# Editing a minibinder against 6-carboxy-5,6,7,8-tetrahydropterin synthase

The target is 6-carboxy-5,6,7,8-tetrahydropterin synthase.

Target sequence: MKWEISKTFRFEAGHRVWKQNLTYGRGAQFTKEKPVNKCVNLHGHSYVLEVTVGSDTLSEQDMVMDFYHVKNALKGLIEEIDHSFIIDVNDPMYPELKDVAEKYGAMKIFPVEFCPTAEALAKFFYDFLKKRLEEAGLLGEVKVVKVVLWETATSKAEYKEE

Starting binder sequence: SDDEFTLRLYRNGKPLVEVDFDFDDDEGRWDLTLRNVQSGETRDIDVEGSDDNREVLRLARRLARAALDRIDRDRQ

Predicted structure:
Amino acid sequence: MKWEISKTFRFEAGHRVWKQNLTYGRGAQFTKEKPVNKCVNLHGHSYVLEVTVGSDTLSEQDMVMDFYHVKNALKGLIEEIDHSFIIDVNDPMYPELKDVAEKYGAMKIFPVEFCPTAEALAKFFYDFLKKRLEEAGLLGEVKVVKVVLWETATSKAEYKEE
Amino acid sequence: SDDEFTLRLYRNGKPLVEVDFDFDDDEGRWDLTLRNVQSGETRDIDVEGSDDNREVLRLARRLARAALDRIDRDRQ
């Protein structure tokens, strides 16, 4: 028998998918004659993040894990990303946005080292949760199963353990 | 509410029981939905309390275990 618990987090954030300017590969949205780069624009979502941990056995307390540990592992990150603009440090716009944030104090930014697609963010949250739980000594019989990130009610990305 | 959780119980790689629970800040209570995943049958349970989820999680685990035991009896 396997047990899973999931915790849902909600946050609002802006982002852009600057690599959608690339006109080649399966991620390209446009023809060379009339490019349509909607996700290159600054825009935002009310994100829904669901993280799942599981085990084959329960603890002496009849738990997979006390879900306070799951909540606590991500709470600080969620607070930092909430109401921010998520931006790839390699995005050509990043130096400009950083200067605006420093100069006016008007902008909360959340820098990352990848183009912040839903897919890449889902992997980012997965790796972060796994690292936090590993550092707390909570993994072994308990594993991080998956992360699901919704950008809209109908659009999601999932990253999971094989 | 910002505190949404799901507890799922598996047997042989198949989900059998699911409990969704969410704290309603306005009402000051936990809203629980117990689901038999195979049949789709649900049962809603409201639990008054603070946003401290340890007591409601214990209840959710007891409900999920009881539902799983019922499923096991029905399969005999």
């Amino acid at each position: 028998m396997k047990w899973e618990i999931s915790k849902t987090f909600r946050f609002e954030a802006g982002h852009r998918v600057w690599k959608q300017n690339l006109t080649y590969g399966r991620g390209a949205q446009f023809t060379k004659e009339k490019p349509v780069n909607k996700c290159v624009n600054l825009h935002g979502h009310s994100y829904v993040l669901e993280v799942t941990v599981g085990s084959d056995t329960l603890s002496e307390q009849d738990m997979v894990m006390d879900f306070y540990h799951v909540k606590n592992a991500l709470k600080g990150l969620i607070e930092e990303i909430d109401h921010s603009f998520i931006i790839d440090v390699n995005d050509p716009m990043y130096p400009e946005l950083k200067d605006v944030a420093e100069k006016y104090g008007a902008m909360k930014i959340f820098p990352v080292e990848f183009c912040p697609t839903a897919e890449a963010l889902a992997k980012f949250f997965y790796d972060f949760l796994k690292k936090r739980l590993e550092e707390a000594g909570l993994l072994g019989e308990v594993k991080v199963v998956k992360v699901v990130l919704w950008e809209t009610a109908t659009s999601k990305a999932e990253y999971k353990e094989e | 509410s910002d505190d949404e959780f799901t507890l799922r119980l598996y047997r042989n790689g198949k989900p059998l029981v699911e409990v969704d629970f969410d704290f309603d800040d306005d009402e000051g209570r936990w809203d629980l939905t117990l689901r038999n995943v195979q049949s789709g049958e649900t049962r809603d349970i409201d639990v008054e309390g603070s946003d401290d989820n340890r007591e409601v999680l214990r209840l959710a685990r007891r409900l999920a275990r009881a539902a799983l035991d019922r499923i096991d009896r029905d399969r005999q």

All structures and binding changes described here are computational predictions, not experimental observations.

## 1. L57Q/R65K

The first candidate makes two edits in the binder's helix, L57Q/R65K, and is expected to enhance affinity. The starting design has no reliable placement on the target, whereas this one settles with binder Q57 against target M63 and F67. Binder K65 makes no lasting contact.

Glutamine can lie along nonpolar side chains while offering a polar tip, which may suit this spot, but neither edit is tested alone. Both carry forward as the baseline.

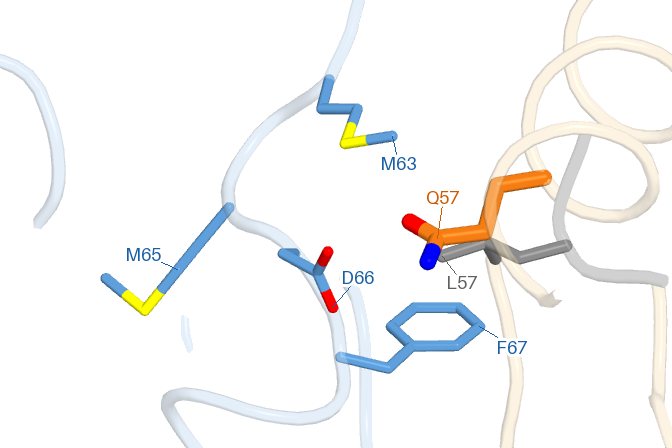
L57Q beside target M63, M65, D66 and F67, with the old side chain in gray, the new one in orange and target residues in blue. Here and below, any dashes link polar atoms that lie close in one sampled model; the text counts only contacts that most of the models share.

## 2. F21Y

With F21Y, in the binder's second strand, predicted affinity decreases sharply. In the baseline, binder F21 rests against F67 in a target helix. After the edit, the model can no longer place the binder with confidence. Tyrosine adds only a hydroxyl, so this nonpolar contact may lack the room or the hydrogen-bond partner that the group needs. F21 stays.

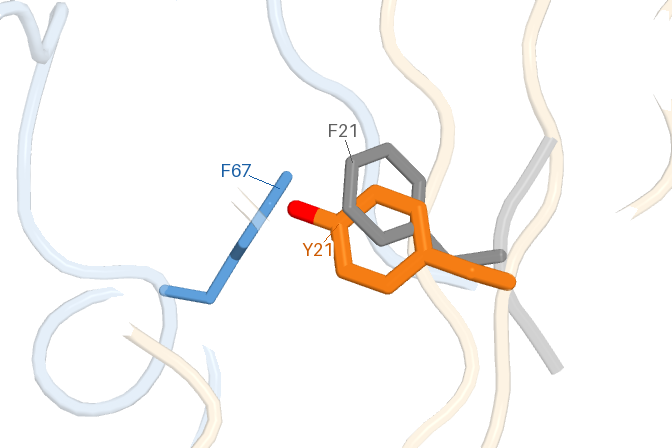
F21Y next to target F67.

## 3. F5Y

The same substitution in the binder's first strand, F5Y, is disfavored by the calculation. Binder F5 touches target K7, F67 and Y68. Tyrosine keeps K7 and F67 but loses Y68, and the hydrogen bond from binder D3 to target Y68 also disappears. The hydroxyl may shift this end of the strand enough to disturb a neighbor. The baseline is unchanged.

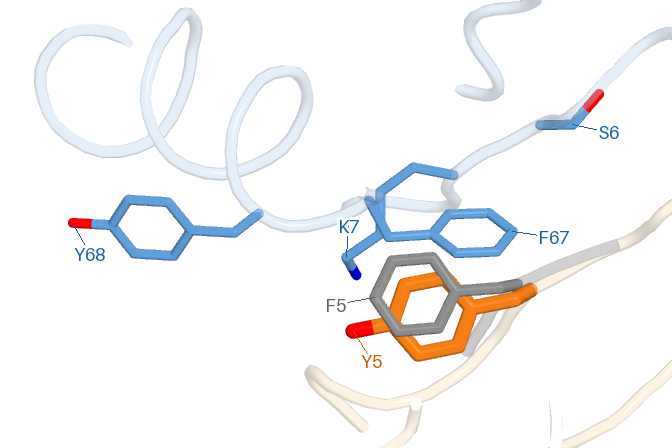
F5Y among target S6, K7, F67 and Y68.

## 4. F5L/L7V

F5L/L7V shrinks two side chains on the binder's first strand and is expected to reduce affinity greatly. Before the edits, binder F5 meets target K7, F67 and Y68, while binder L7 leans on target W3. Afterward, no dependable binding arrangement emerges. Smaller side chains plausibly leave this largely aromatic surface poorly covered, although the loss cannot be assigned to either edit. Both are dropped.

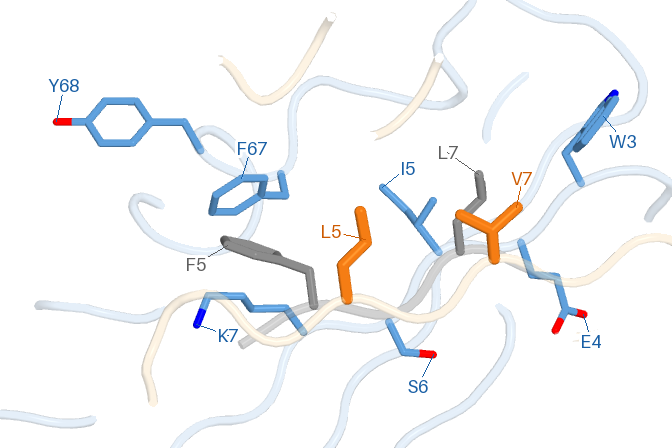
F5L/L7V with target residues including W3, K7, F67 and Y68.

## 5. E4S

Predicted affinity is essentially unchanged by E4S, in the binder's first strand. Binder E4 forms a backbone hydrogen bond with target T8 and a salt bridge with target R10. Serine only grazes target S6, K7 and T8, and binder D2 loses its backbone hydrogen bond to target K7. The contacts do not explain why these losses cost so little. The baseline keeps E4.

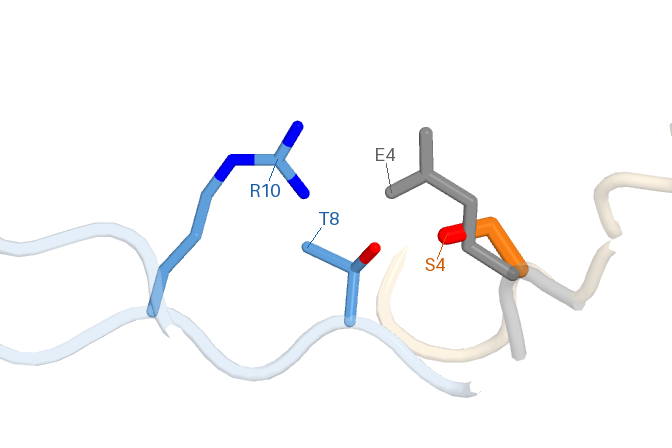
E4S near target T8 and R10.

## 6. L9E/R61K

L9E/R61K, which alters the binder's first strand and helix, is expected to reduce affinity. Binder L9 ordinarily sits against target W3. Binder R61 contacts target L58, D62 and M63 and hydrogen-bonds to the D62 backbone. With both replaced, the binder's position becomes uncertain.

A charged glutamate beside tryptophan could be costly, and lysine may not reproduce arginine's fit, but this candidate cannot separate the two effects. Neither edit is kept.

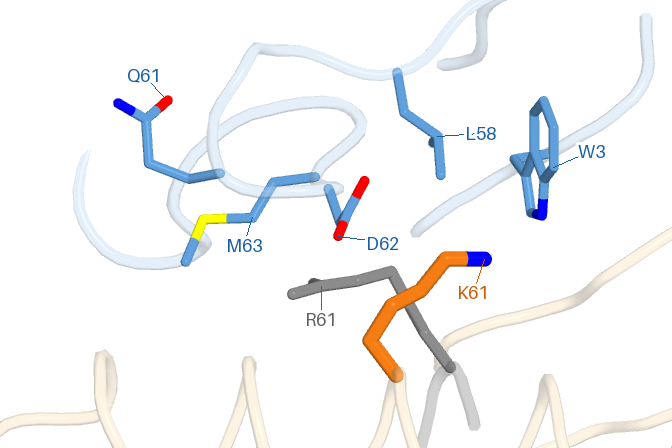
R61K with target W3, L58, Q61, D62 and M63.

## 7. Y10F

Y10F, farther along the binder's first strand, is favored by the calculation. Either residue makes a backbone hydrogen bond with target K2 and lies against target K2 and E4. What disappears is tyrosine's hydrogen bond to target E4.

An exposed hydrogen bond often adds little because water competes for both partners, and phenylalanine can still cover the carbon portions of lysine and glutamate. That could make the hydroxyl dispensable, though the contacts do not explain the gain itself. F10 joins the baseline.

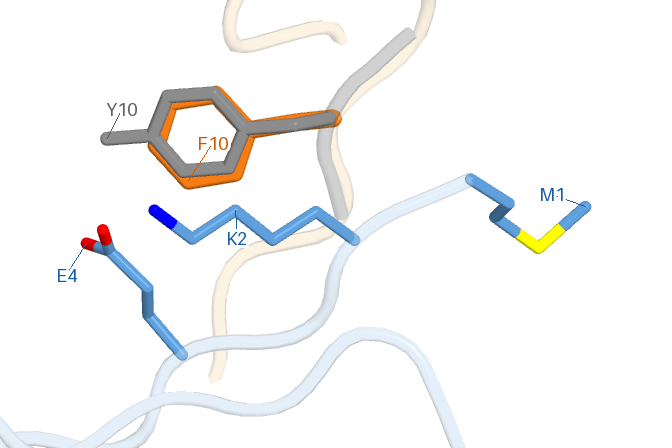
Y10F alongside target M1, K2 and E4.

## 8. F5Y

On the baseline that now carries F10, F5Y leaves predicted affinity about the same. Binder Y5 again holds target K7 and F67 and gives up Y68. This time there is no accompanying loss of a hydrogen bond from binder D3, which may account for the difference from candidate 3. F5 is retained.

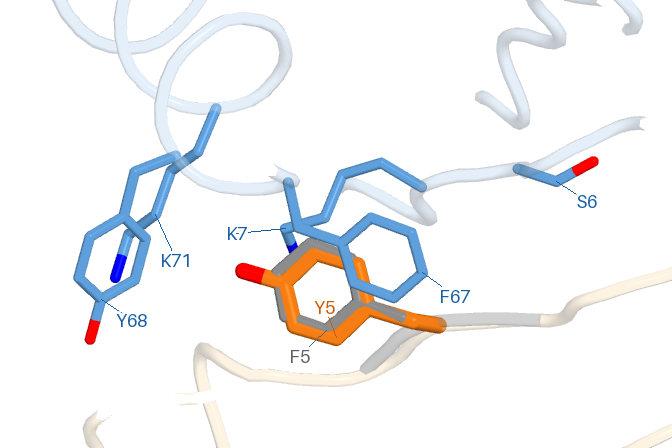
F5Y with target S6, K7, F67, Y68 and K71.

## 9. F5M

F5M puts a flexible side chain at the same binder position, and predicted affinity decreases steeply. Like tyrosine, methionine keeps target K7 and F67 and loses Y68, so that loss alone cannot explain the result. Here, binder L7 also comes away from target W3. A rigid aromatic ring at position 5 may help seat the strand well beyond its immediate neighbors. The edit is discarded.

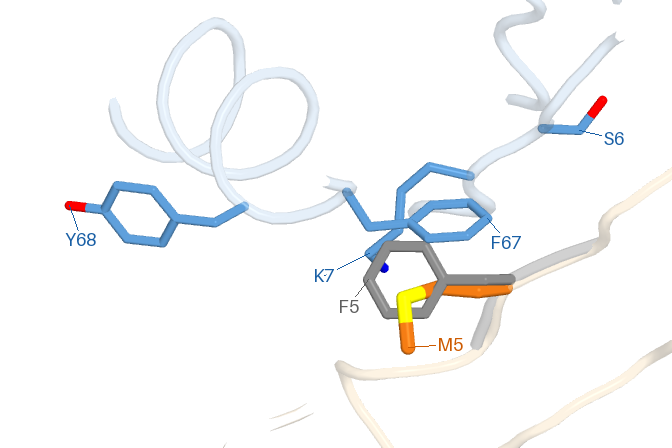
F5M beside target S6, K7, F67 and Y68.

## 10. N53M/R61I

N53M/R61I makes two positions in the binder's helix nonpolar and is expected to enhance affinity greatly. Binder N53 touches only target Y68, while M53 reaches F67 as well. Binder R61, in this baseline, contacts target W3, D62 and M63 and hydrogen-bonds to the backbone of target Q61 and D62. Isoleucine gives up those bonds and nestles against target W3 and L58.

Elsewhere, binder F5 gains contact with target K71, and binder Q57 gains a hydrogen bond to the backbone of target M65. The helix seems to fit the hydrophobic surface better, though the credit belongs to the pair. Both edits enter the baseline.

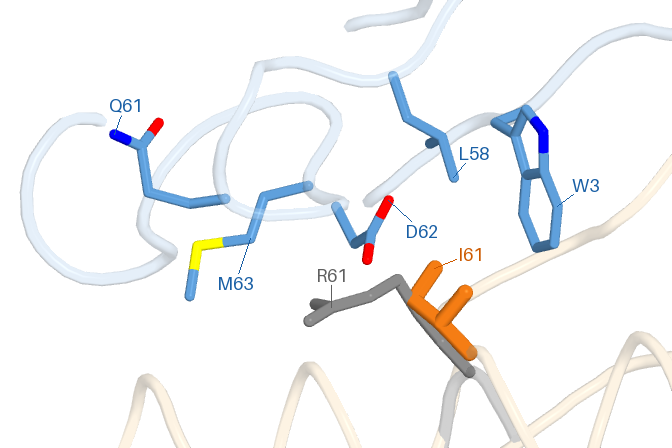
R61I among target W3, L58, Q61, D62 and M63.

## 11. L7V/R54M

The calculation disfavors L7V/R54M, which pairs a first-strand edit with a helix edit. Locally, little seems lost: binder V7 keeps target W3 and adds F67, and binder M54 touches target M63 as arginine does. Binder K65 even gains a salt bridge with target D62.

However, binder F5 separates from target Y68 and K71, and binder I61 from target L58. The edits may together shift the binder, sacrificing packing that the new contacts do not repay. Neither carries forward.

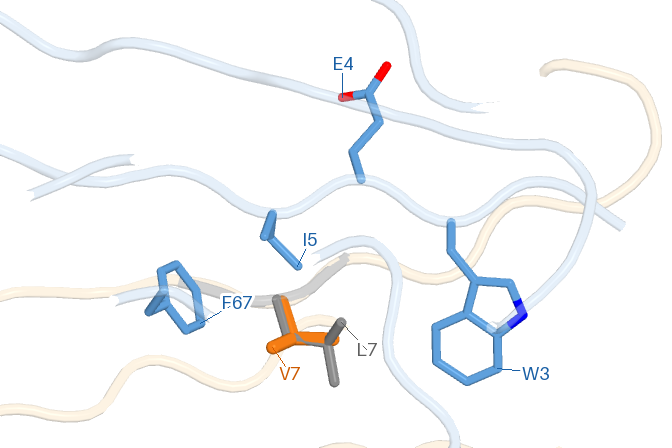
L7V near target W3, E4, I5 and F67.

## 12. F5Y

With M53 and I61 now in the binder's helix, F5Y has no appreciable effect on predicted affinity. Tyrosine stays against target K7 and F67 but lacks phenylalanine's contacts with target Y68 and K71. This suggests that the ring's position against K7 and F67 matters more, and that losing Y68 and K71 does not by itself explain candidate 11. The baseline keeps F5.

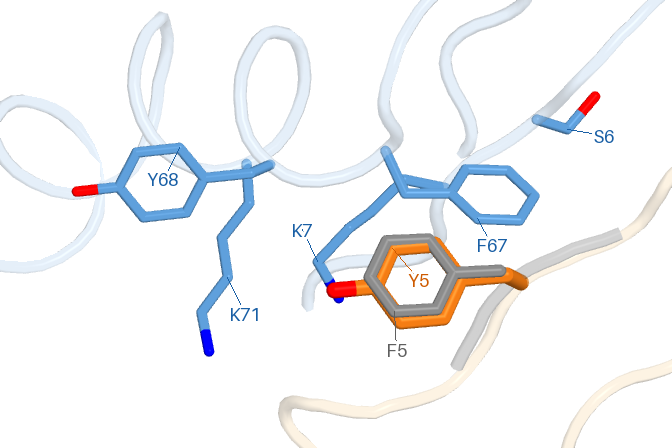
F5Y shown with target S6, K7, F67, Y68 and K71.

## 13. E4Q/F10D

Predicted affinity decreases with E4Q/F10D, at opposite ends of the binder's first strand. Both positions keep their backbone hydrogen bonds. Binder Q4 trades the salt bridge to target R10 for a hydrogen bond and stops packing against target T8. Binder D10 loses the ring's contacts with target K2 and E4 and brings a negative charge close to that glutamate. Binder R8 also loses its hydrogen bond to target S6.

Since E4S is tolerated on an earlier baseline, repulsion and lost packing at position 10 are plausible causes, but F10D is not tested alone. Both edits are set aside.

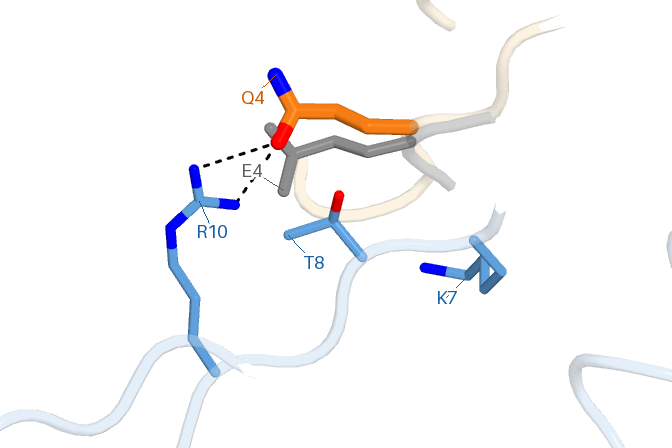
E4Q beside target K7, T8 and R10.

## 14. M53S

M53S, in the binder's helix, is neither favored nor disfavored by the calculation. Serine still touches target Y68 but no longer reaches F67. Binder D3 picks up contact with target Y68, while binder E4 and R54 lose their packing against target T8 and M63, respectively.

A long nonpolar side chain therefore appears optional at position 53. That hints at a larger role for R61I in candidate 10, without isolating it. M53 remains.

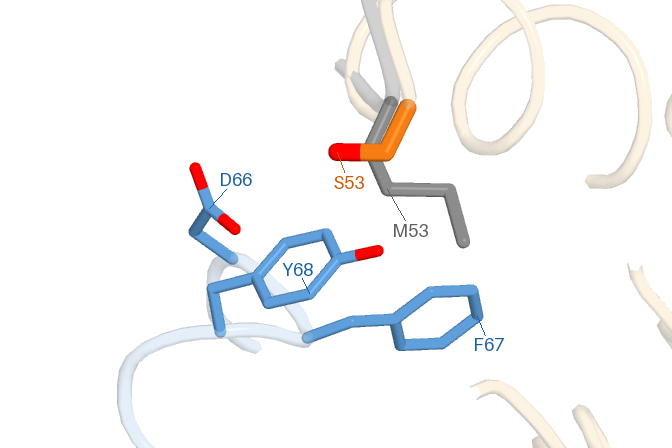
M53S next to target D66, F67 and Y68.

## 15. F5Y/D24N

F5Y/D24N edits the binder's first and second strands, and predicted affinity holds roughly steady. Binder Y5 once more retains target K7 and F67 while losing Y68 and K71. Binder position 24 has no persistent contact with the target as either aspartate or asparagine, so removing its charge probably matters little to the interface. Neither edit is adopted.

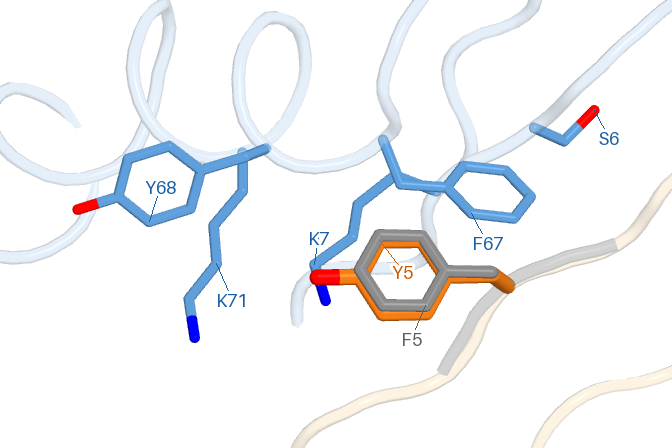
F5Y amid target S6, K7, F67, Y68 and K71.

## 16. K65M

K65M, in the binder's helix, is expected to leave affinity about where it is. In this baseline, binder K65 lies against target W3. Methionine preserves that contact and adds target M1. Lysine's long carbon chain may already supply the useful nonpolar surface, leaving little for methionine to improve. K65 stays.

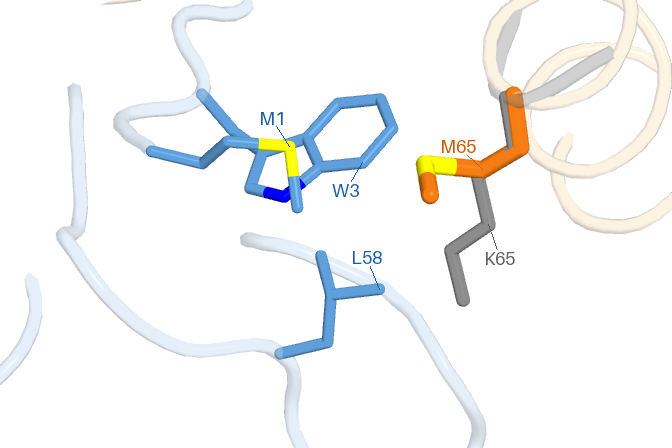
K65M with target M1, W3 and L58.

## The resulting design

The best design overall is candidate 10, which carries L57Q/R65K, Y10F and N53M/R61I. Its interface is modeled with confidence, and its predicted affinity is far higher than that of the starting design.

Final binder sequence: SDDEFTLRLFRNGKPLVEVDFDFDDDEGRWDLTLRNVQSGETRDIDVEGSDDMREVQRLAIRLAKAALDRIDRDRQ

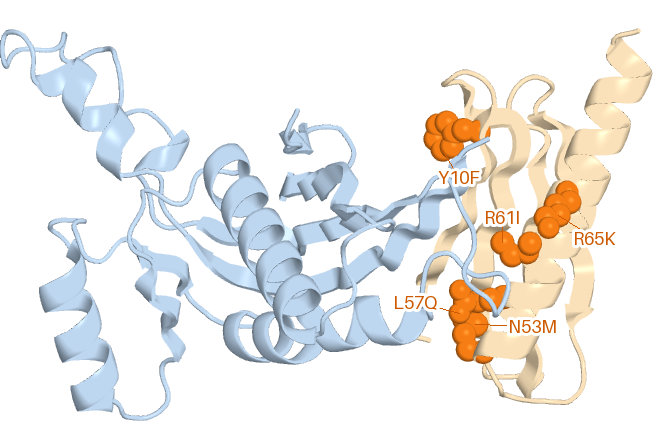
The whole final complex, with the target in pale blue, the binder in pale orange and side chains that differ from the start as orange spheres.

## What this target wants from a binder

The predictions favor a binder strand that pairs with the target's first strand, through backbone hydrogen bonds from binder E4, T6, R8 and F10 to target T8, S6, E4 and K2, respectively. Binder position 5 does best with an aromatic ring against target K7 and F67. Phenylalanine is the safest choice, and tyrosine is neutral at best. Leucines at binder positions 7 and 9 cover target W3, though they are only edited in combinations. Phenylalanine is preferred over tyrosine at binder position 10, and strongly so at 21.

On the binder's helix, the favored combinations put glutamine at 57, where it meets target M63 and F67 and hydrogen-bonds to nearby backbone, and nonpolar isoleucine at 61, against target W3 and L58. Other binder positions are more forgiving: 4 and 53 accept serine, and 65 accepts methionine.

The predictions argue against methionine at binder position 5 and a hydroxyl on the ring at 21. With less certainty, because the edits come in pairs, they also disfavor smaller aliphatic side chains at binder positions 5 and 7, and acidic ones at 9 and 10, which face target W3 and E4.